Target, an archaeal RNA 2',3'-cyclic phosphodiesterase: MRCFIAIDVSNFFVEALDELSKIQGLKLVSPENLHITLKFLGEVEESKVEKIYESMRQALEKFDSFSISFRGMGVFPSLRYIRVIWVGVERNRERIIEMQKALERELEKLNFKREKKFSPHLTLARVKFLREKQKILKLISKFENVEFGELRVEKVRLKKSRLTPQGPIYTTVREICLQ

Starting design, a 63-residue minibinder: DEEILDKLYDKIADDDEDDERLARFLANFSSSKDGDSFSVEELKSKFKEDAPEFAEILEEIMR

Predicted complex (target, then binder):
């Protein structure tokens, strides 16, 4: 099964998603699927789930719950070649990075490779084809300094992904509640 | 440059994780270089080091 570790996020992005929905060639993330990915795990055998859960418990043991804020809109890989449209994390961004590094230290013991760079973000949409780039650039500029909301980070989840014709279905396999 | 990247994305399945992984990889690769372009050899070398599955796809495109 394809797994990832994430923080699930409420839909603070209604206006941004509505504006993006008017642009041809975008695949929007469904509100119920909004999240910050901390670690992609790839294909995982079901027998390894308990070991991954224990790694998550050990990594997150020392983290209390904390609040983050969402601010600004950006793209990957670049404004010249747009594939992913995302919202950034501002408040306690470094705390998310520390959490991700703690997860990587424990998961490395299970042979999950570390990422060289981690950038906390929340994907709103992916590009399937790009016909209206100027509309995208206008929205990025419009939301550049917008604060979308605050989330209390209280839970970190092991998720599994199943592709369907209607898009991905994410289900929670395990969950760590922060103190 | 964009033509090669378009072909690479066309070869990737409709897996949102792979799409996002490639996009983040290219963002990190671009930010570590001066200017807007890349050599295919530099990209291939970096894929082999960090994302060998994408290196295989790139070689198919370059055939």
């Amino acid at each position: 099964m394809r797994c990832f570790i994430a923080i699930d996020v409420s839909n603070f992005f209604v206006e941004a998603l509505d504006e993006l929905s008017k642009i041809q060639g975008l695949k929007l993330v469904s509100p119920e699927n909004l999240h910050i990915t901390l670690k992609f795990l790839g294909e995982v055998e079901e027998s390894k789930v308990e070991k991954i859960y224990e790694s998550m418990r050990q990594a997150l043991e020392k983290f209390d719950s904390f609040s983050i804020s969402f601010r600004g809109m950006g793209v990957f890989p670049s404004l010249r070649y747009i594939r992913v449209i995302w919202v950034g994390v501002e408040r306690n961004r470094e705390r998310i990075i520390e959490m991700q590094k703690a997860l990587e230290r424990e998961l490395e013991k299970l042979n999950f490779k570390r990422e060289k760079k981690f950038s906390p973000h929340l994907t709103l949409a992916r590009v399937k084809f790009l016909r209206e780039k100027q509309k995208i650039l206008k929205l990025i500029s419009k939301f550049e300094n917008v604060e979308f909301g605050e989330l209390r980070v209280e839970k970190v989840r092991l998720k599994k992904s199943r592709l369907t014709p209607q898009g991905p279905i994410y289900t929670t396999v395990r969950e760590i509640c922060l103190q | 440059d964009e033509e090669i990247l378009d072909k690479l994305y066309d070869k990737i399945a409709d897996d949102d994780e792979d799409d996002e992984r490639l996009a983040r990889f290219l963002a990190n690769f671009s930010s570590s270089k001066d200017g807007d372009s890349f050599s295919v050899e530099e990209l291939k070398s970096k894929f082999k080091e960090d994302a060998p599955e994408f290196a295989e796809i790139l070689e198919e495109i370059m055939r």

The site combined basic target residues (Arg2, Arg83, Lys116, Lys117, Arg126) with the exposed rings of Phe40, Phe76, Pro77 and Tyr81. The binder's second helix made most of the contacts, while its first lay against target Tyr81 and its third reached target Lys116. All structures and outcomes here were computed predictions, untested by experiment.

The double mutant Y9D/E17M was a poorer predicted binder than the starting design, which remained the parent. In the parent, Tyr9 on helix 1 rested against target Tyr81 and Arg83, and Glu17 on helix 2 paired with target Arg2 and touched Phe40. The mutant gave up both a ring and a salt bridge, but it could not be placed reliably on the target, and neither mutation could be blamed alone.

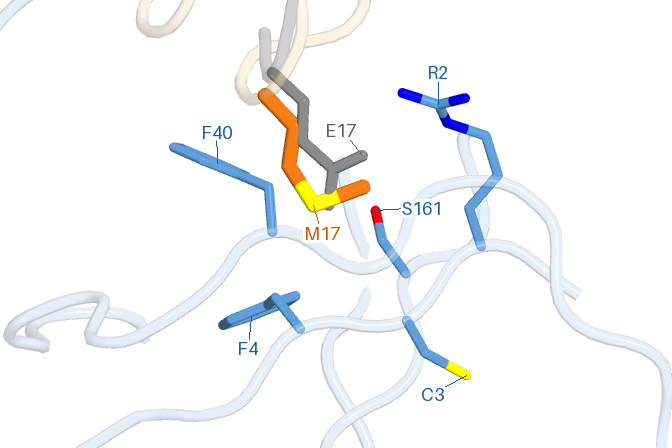
E17M near target Arg2, Phe4 and Phe40, with the old side chain gray, the new one orange and target residues blue. Only one of the repeated predictions is pictured each time, with dashes for its possible hydrogen bonds; the discussion ignores those that don't recur across predictions.

S31L left predicted affinity about the same and was not kept. Ser31, in a binder loop, only grazed target Lys117, and leucine did no more. The larger, nonpolar side chain apparently found nothing to bury itself against.

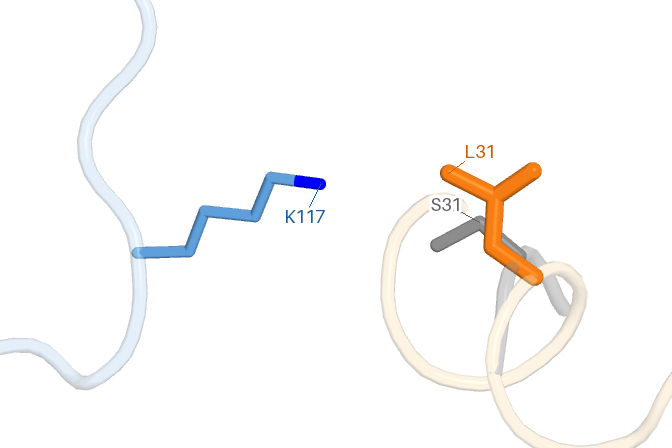
S31L beside target Lys117.

Y9F with A27S was likewise predicted to make little difference to binding, so the parent stood. Phe9 kept the packing against target Tyr81 and Arg83, suggesting that the tyrosine hydroxyl was dispensable. On helix 2, Ser27 stayed against target Phe76 and Pro77 and added a hydrogen bond to the Pro77 backbone, while binder Arg24 lost contact with target Phe40.

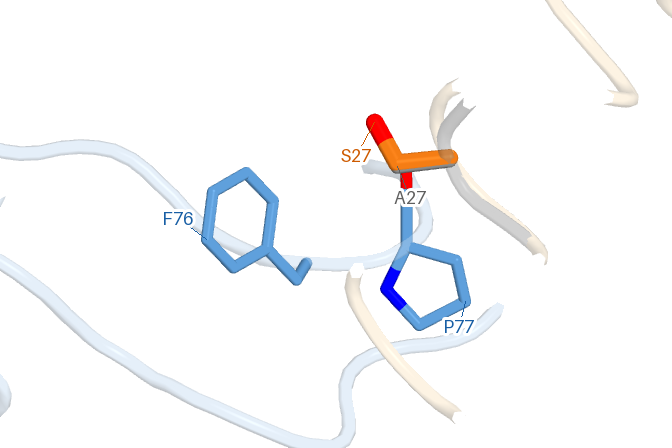
A27S with target Phe76 and Pro77.

D50G was expected neither to enhance nor to reduce affinity, and was set aside. Asp50 on helix 3 had formed a salt bridge with target Lys116, whereas glycine made no lasting contact. Exposed ion pairs often contribute little because water competes for both charges, which may have applied here.

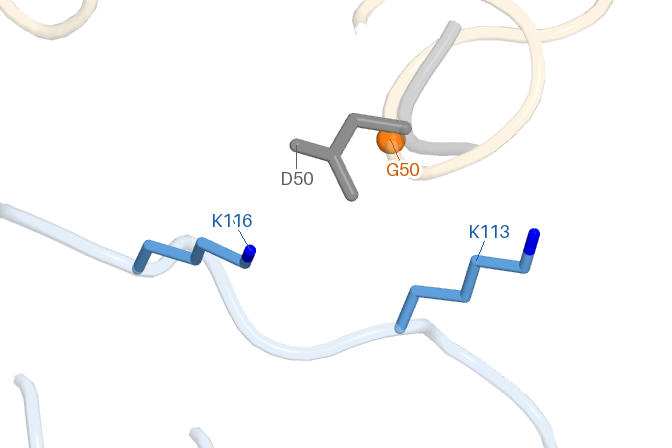
D50G near target Lys113 and Lys116.

Together, D16E and L26Q were predicted to weaken binding. On the parent's helix 2, Asp16 paired with target Lys27 and Arg126, and Leu26 lay against target Pro77. Glutamate kept the charge with a longer reach, while glutamine put a polar amide at a nonpolar contact. Either could have mattered, and the modelled complex was too uncertain to show new contacts.

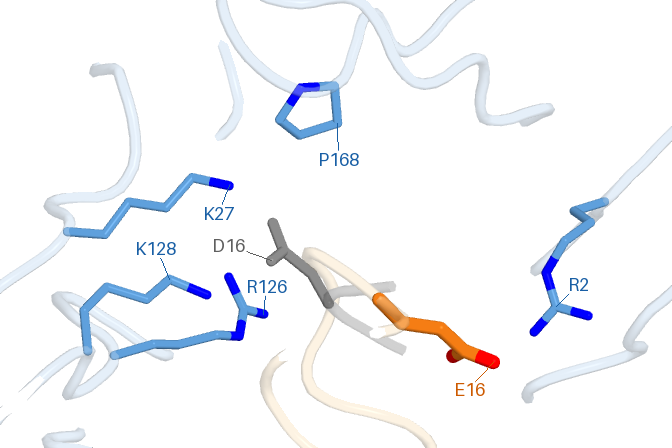
D16E, with the mutant laid onto the parent's pose, near target Lys27, Arg126 and Lys128.

E20I combined with R21H also gave a poorer predicted binder. Glu20, midway along helix 2, had hydrogen-bonded to target His121 and Thr123 and paired with Arg126, while binder Arg21 lay on target Phe40. Isoleucine can make none of those polar side-chain contacts, a plausible cost, but no dependable binding mode emerged and the histidine may have contributed.

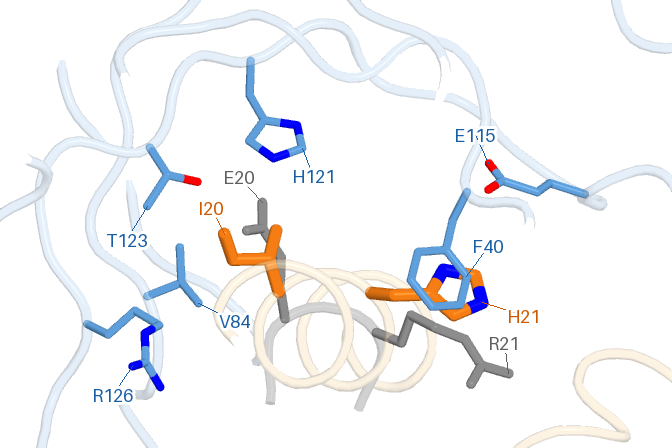
E20I and R21H among target Phe40, His121, Thr123 and Arg126.

The S31D/K46E mutant was about as good a predicted binder as the parent and did not replace it. Asp31 turned a glancing loop contact with target Lys117 into a salt bridge. On helix 3, Glu46 paired with target Lys116, where Lys46 had brought two positive charges close. Better charge matching along this edge thus brought no evident gain.

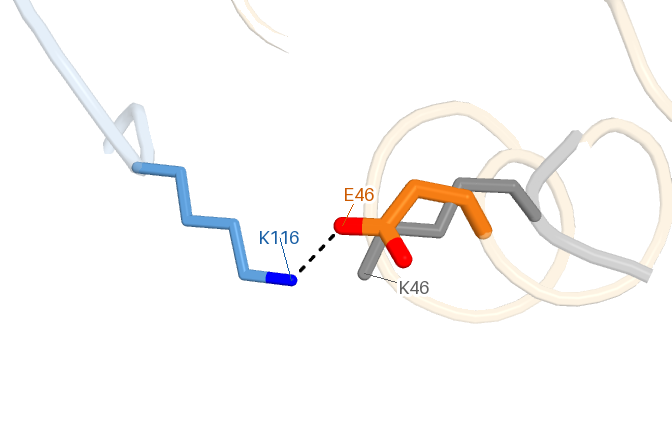
K46E beside target Lys116.

Predicted binding also held steady with Y9W and E17A, and neither was carried forward. Trp9 packed against target Tyr81 and Arg83 as the other aromatics had. Ala17 still touched target Phe40 but could not pair with Arg2, and binder Asp19 lost its salt bridge to target Arg83. Unless tryptophan compensated, neither ion pair seemed essential.

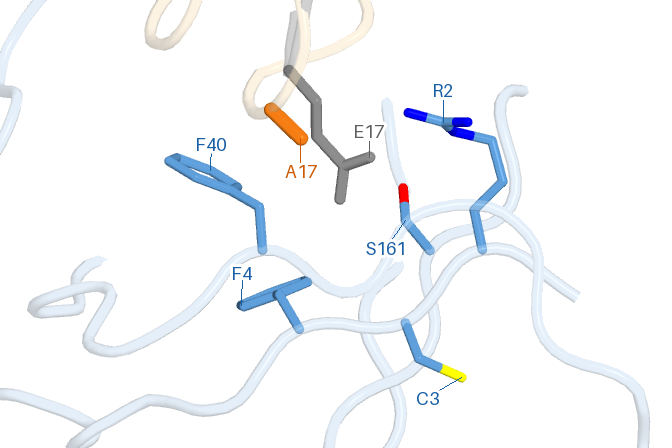
E17A near target Arg2, Phe4 and Phe40.

Y9R plus E20H was expected to reduce affinity. Arginine replaced the ring beside target Arg83 with a like charge, and histidine removed the carboxylate that had engaged target His121, Thr123 and Arg126. Both looked ill-suited to a basic surface, although this was inferred from the parent, since the mutant's position on the target was uncertain.

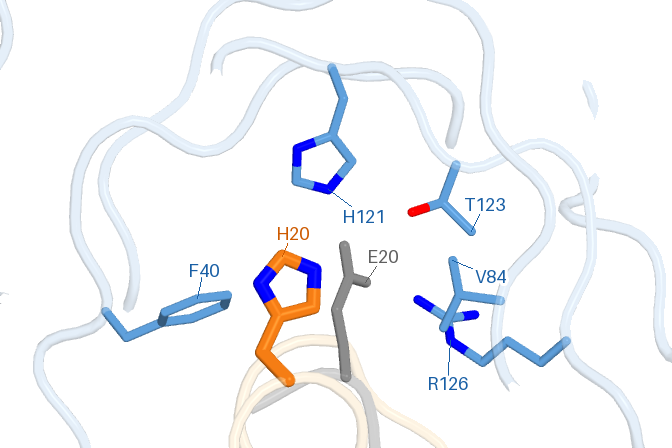
E20H among target His121, Thr123 and Arg126.

D19F with D36T produced a far better predicted binder, which became the parent. Asp19 on helix 2 had paired with target Arg83, whereas Phe19 packed against Arg83, Val84 and Arg126. Arginine offers a hydrocarbon stem and a flat cationic group, both good partners for an aromatic ring. In the binder loop, Asp36 had rested on target Arg80, and Thr36 only brushed Tyr81. Binder Asp6, Asp16 and Glu20 also gained contacts with target Arg83, Tyr170 and Val84, respectively. The ring seemed the likelier source of the gain, but it was not tested alone.

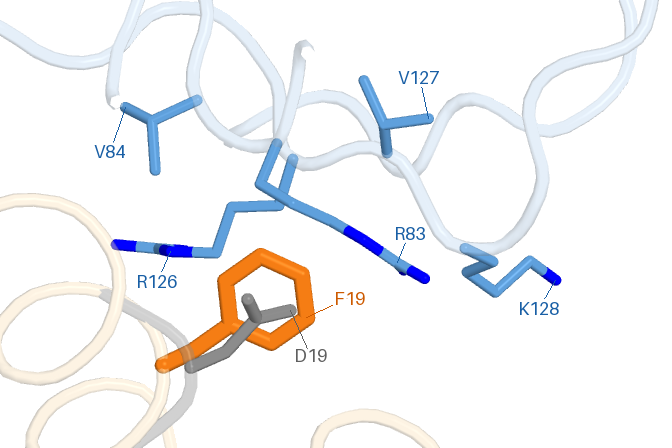
D19F with target Arg83, Val84 and Arg126.

On this parent, D6L and F19L were predicted to weaken binding greatly. Asp6 on helix 1 had hydrogen-bonded to target Tyr81 and paired with Arg83, while Leu6 scarcely reached Arg83. Leu19 kept contact with target Arg83 but lost Val84 and Arg126, and binder Tyr9 came away from target Tyr81. New contacts from binder Glu2 to target Arg80 and Tyr81 evidently did not make up for these losses.

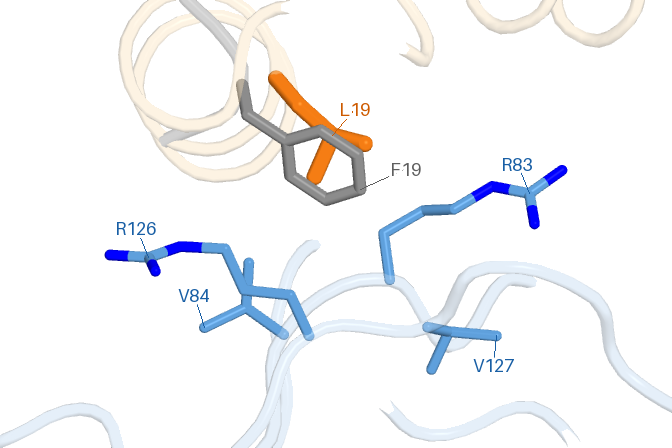
F19L with target Arg83, Val84 and Arg126.

D16G made no appreciable difference to expected affinity and was not retained. Asp16 had paired with target Arg126 and hydrogen-bonded to Tyr170, but glycine only skimmed Arg126. Target Arg2 also exchanged binder Asp15 and Glu17 for Asp14 as its partner. The acidic stretch around the start of helix 2 seemed able to rearrange at little cost.

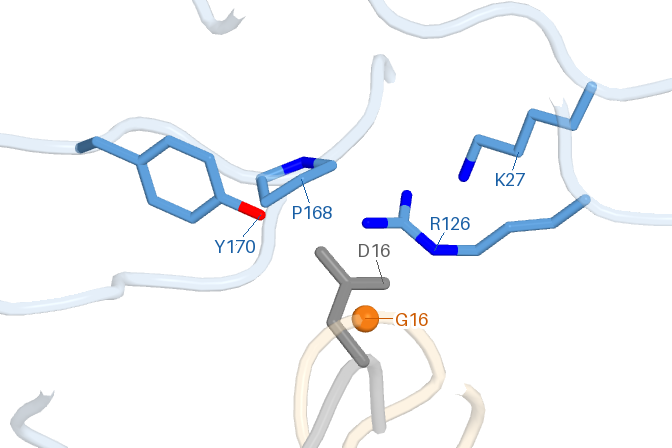
D16G near target Arg126, Pro168 and Tyr170.

A much poorer predicted binder resulted from L26D with T36Y. Asp26 still lay against target Pro77, and Tyr36 packed against Pro77 and Tyr81, more than threonine had done. Binder Asp16 lost its hydrogen bond to target Tyr170, and binder Glu20 left target Phe40. Pressing a carboxylate against proline probably carried a desolvation cost, consistent with the earlier mutant containing L26Q, though the bulky tyrosine could not be excluded.

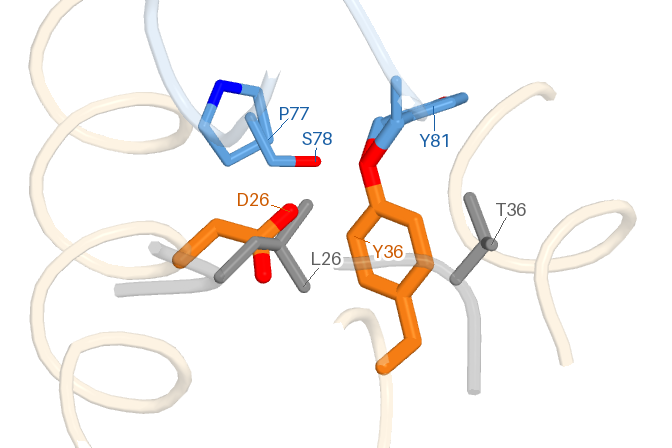
T36Y and L26D around target Pro77, Ser78 and Tyr81.

E17R was expected to enhance affinity, and this mutant became the parent. Glu17 had paired with target Arg2, touched Phe40 and hydrogen-bonded to the Gly42 backbone. Arg17 instead packed against target Phe4, Phe40 and Ser161 and hydrogen-bonded to His35, Thr37 and Tyr170. Binder Asp16 shifted toward target Pro168 and Tyr170, and both it and binder Glu20 lost their salt bridges to target Arg126. Arginine's length and hydrogen-bond donors apparently suited this aromatic and polar pocket, despite the positive charges nearby.

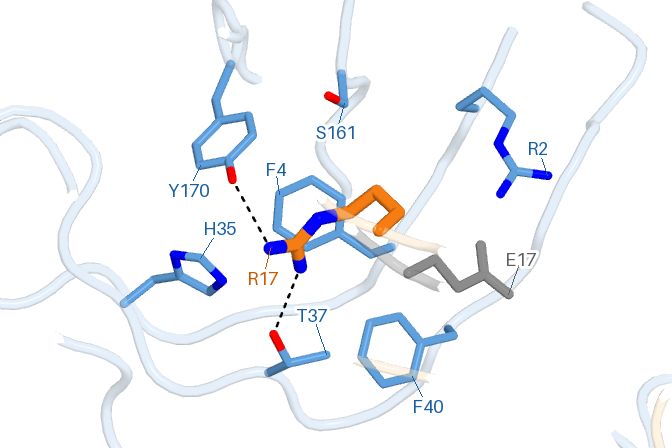
E17R among target Phe4, His35, Thr37, Phe40 and Tyr170.

Y9F with R24F was predicted to strengthen binding, and both were carried forward. Phe9 kept the contacts with target Tyr81 and Arg83. On helix 2, Arg24 had paired with target Glu115 and lain against Phe76, Phe118 and His121, whereas Phe24 nestled among Phe76, Lys117, Phe118 and Ser119. Because Y9F had appeared in a neutral mutant, the gain more probably came from placing ring 24 beside the target's phenylalanines, though no mutant isolated it.

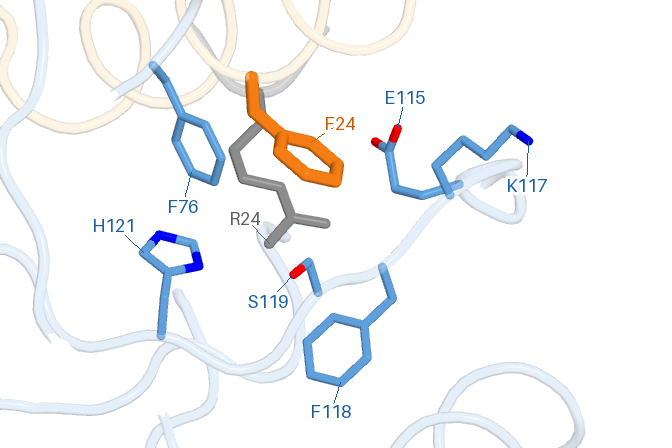
R24F with target Phe76, Glu115, Lys117 and Phe118.

F19Y and A27L together were expected to reduce affinity sharply and were not adopted. Tyr19 preserved the packing against target Arg83, Val84 and Arg126 and added hydrogen bonds to Arg83 and the Val127 backbone. Leu27 touched target Phe76 but lost alanine's contact with Pro77. The contacts did not readily explain so large a drop. Leucine may have crowded a spot that had accepted alanine and serine, or the hydroxyl may have been costly to bury.

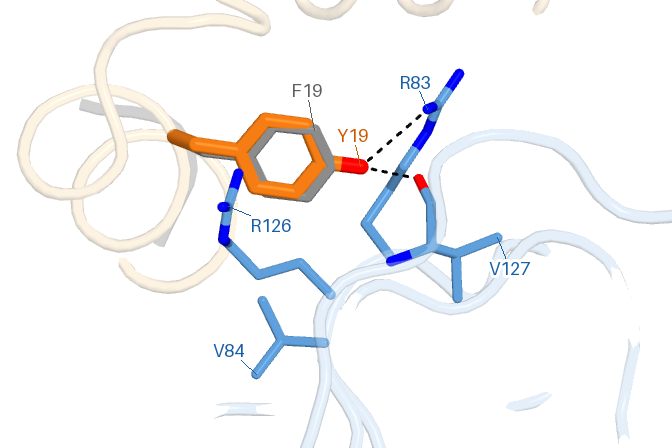
F19Y with target Arg83, Val84, Arg126 and Val127.

The best design carried Y9F, E17R, D19F, R24F and D36T, and was a far better predicted binder than the start: DEEILDKLFDKIADDDRDFERLAFFLANFSSSKDGTSFSVEELKSKFKEDAPEFAEILEEIMR

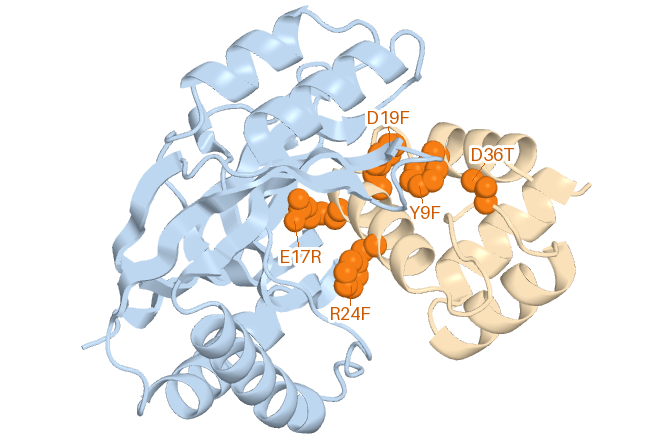
The final complex, with the target pale blue, the binder pale orange and side chains that differ from the start as orange spheres.

Overall, the predictions favored an interface carried by the binder's second helix. It had arginine at 17 reaching target His35, Thr37 and Tyr170, phenylalanine at 19 against Arg83, Val84 and Arg126, and phenylalanine at 24 beside Phe76 and Phe118. Only the arginine's benefit was shown in isolation. The predictions also favored keeping binder Glu20 for hydrogen bonding to target Thr123, a nonpolar residue at 26 and a small one at 27 against target Pro77, and Asp6 with an aromatic at 9 beside target Tyr81 and Arg83.

The changes to avoid, all inferred from double mutants, were a charge at binder position 9, loss of the acid at 6 or 20, leucine or tyrosine at 19, a polar residue at 26 and bulk at 27. Adding or removing salt bridges along the target's Lys116 and Lys117 edge hardly altered predicted affinity. Basic as this site was, the predictions favored well-fitted rings and a long hydrogen-bond donor over extra negative charge.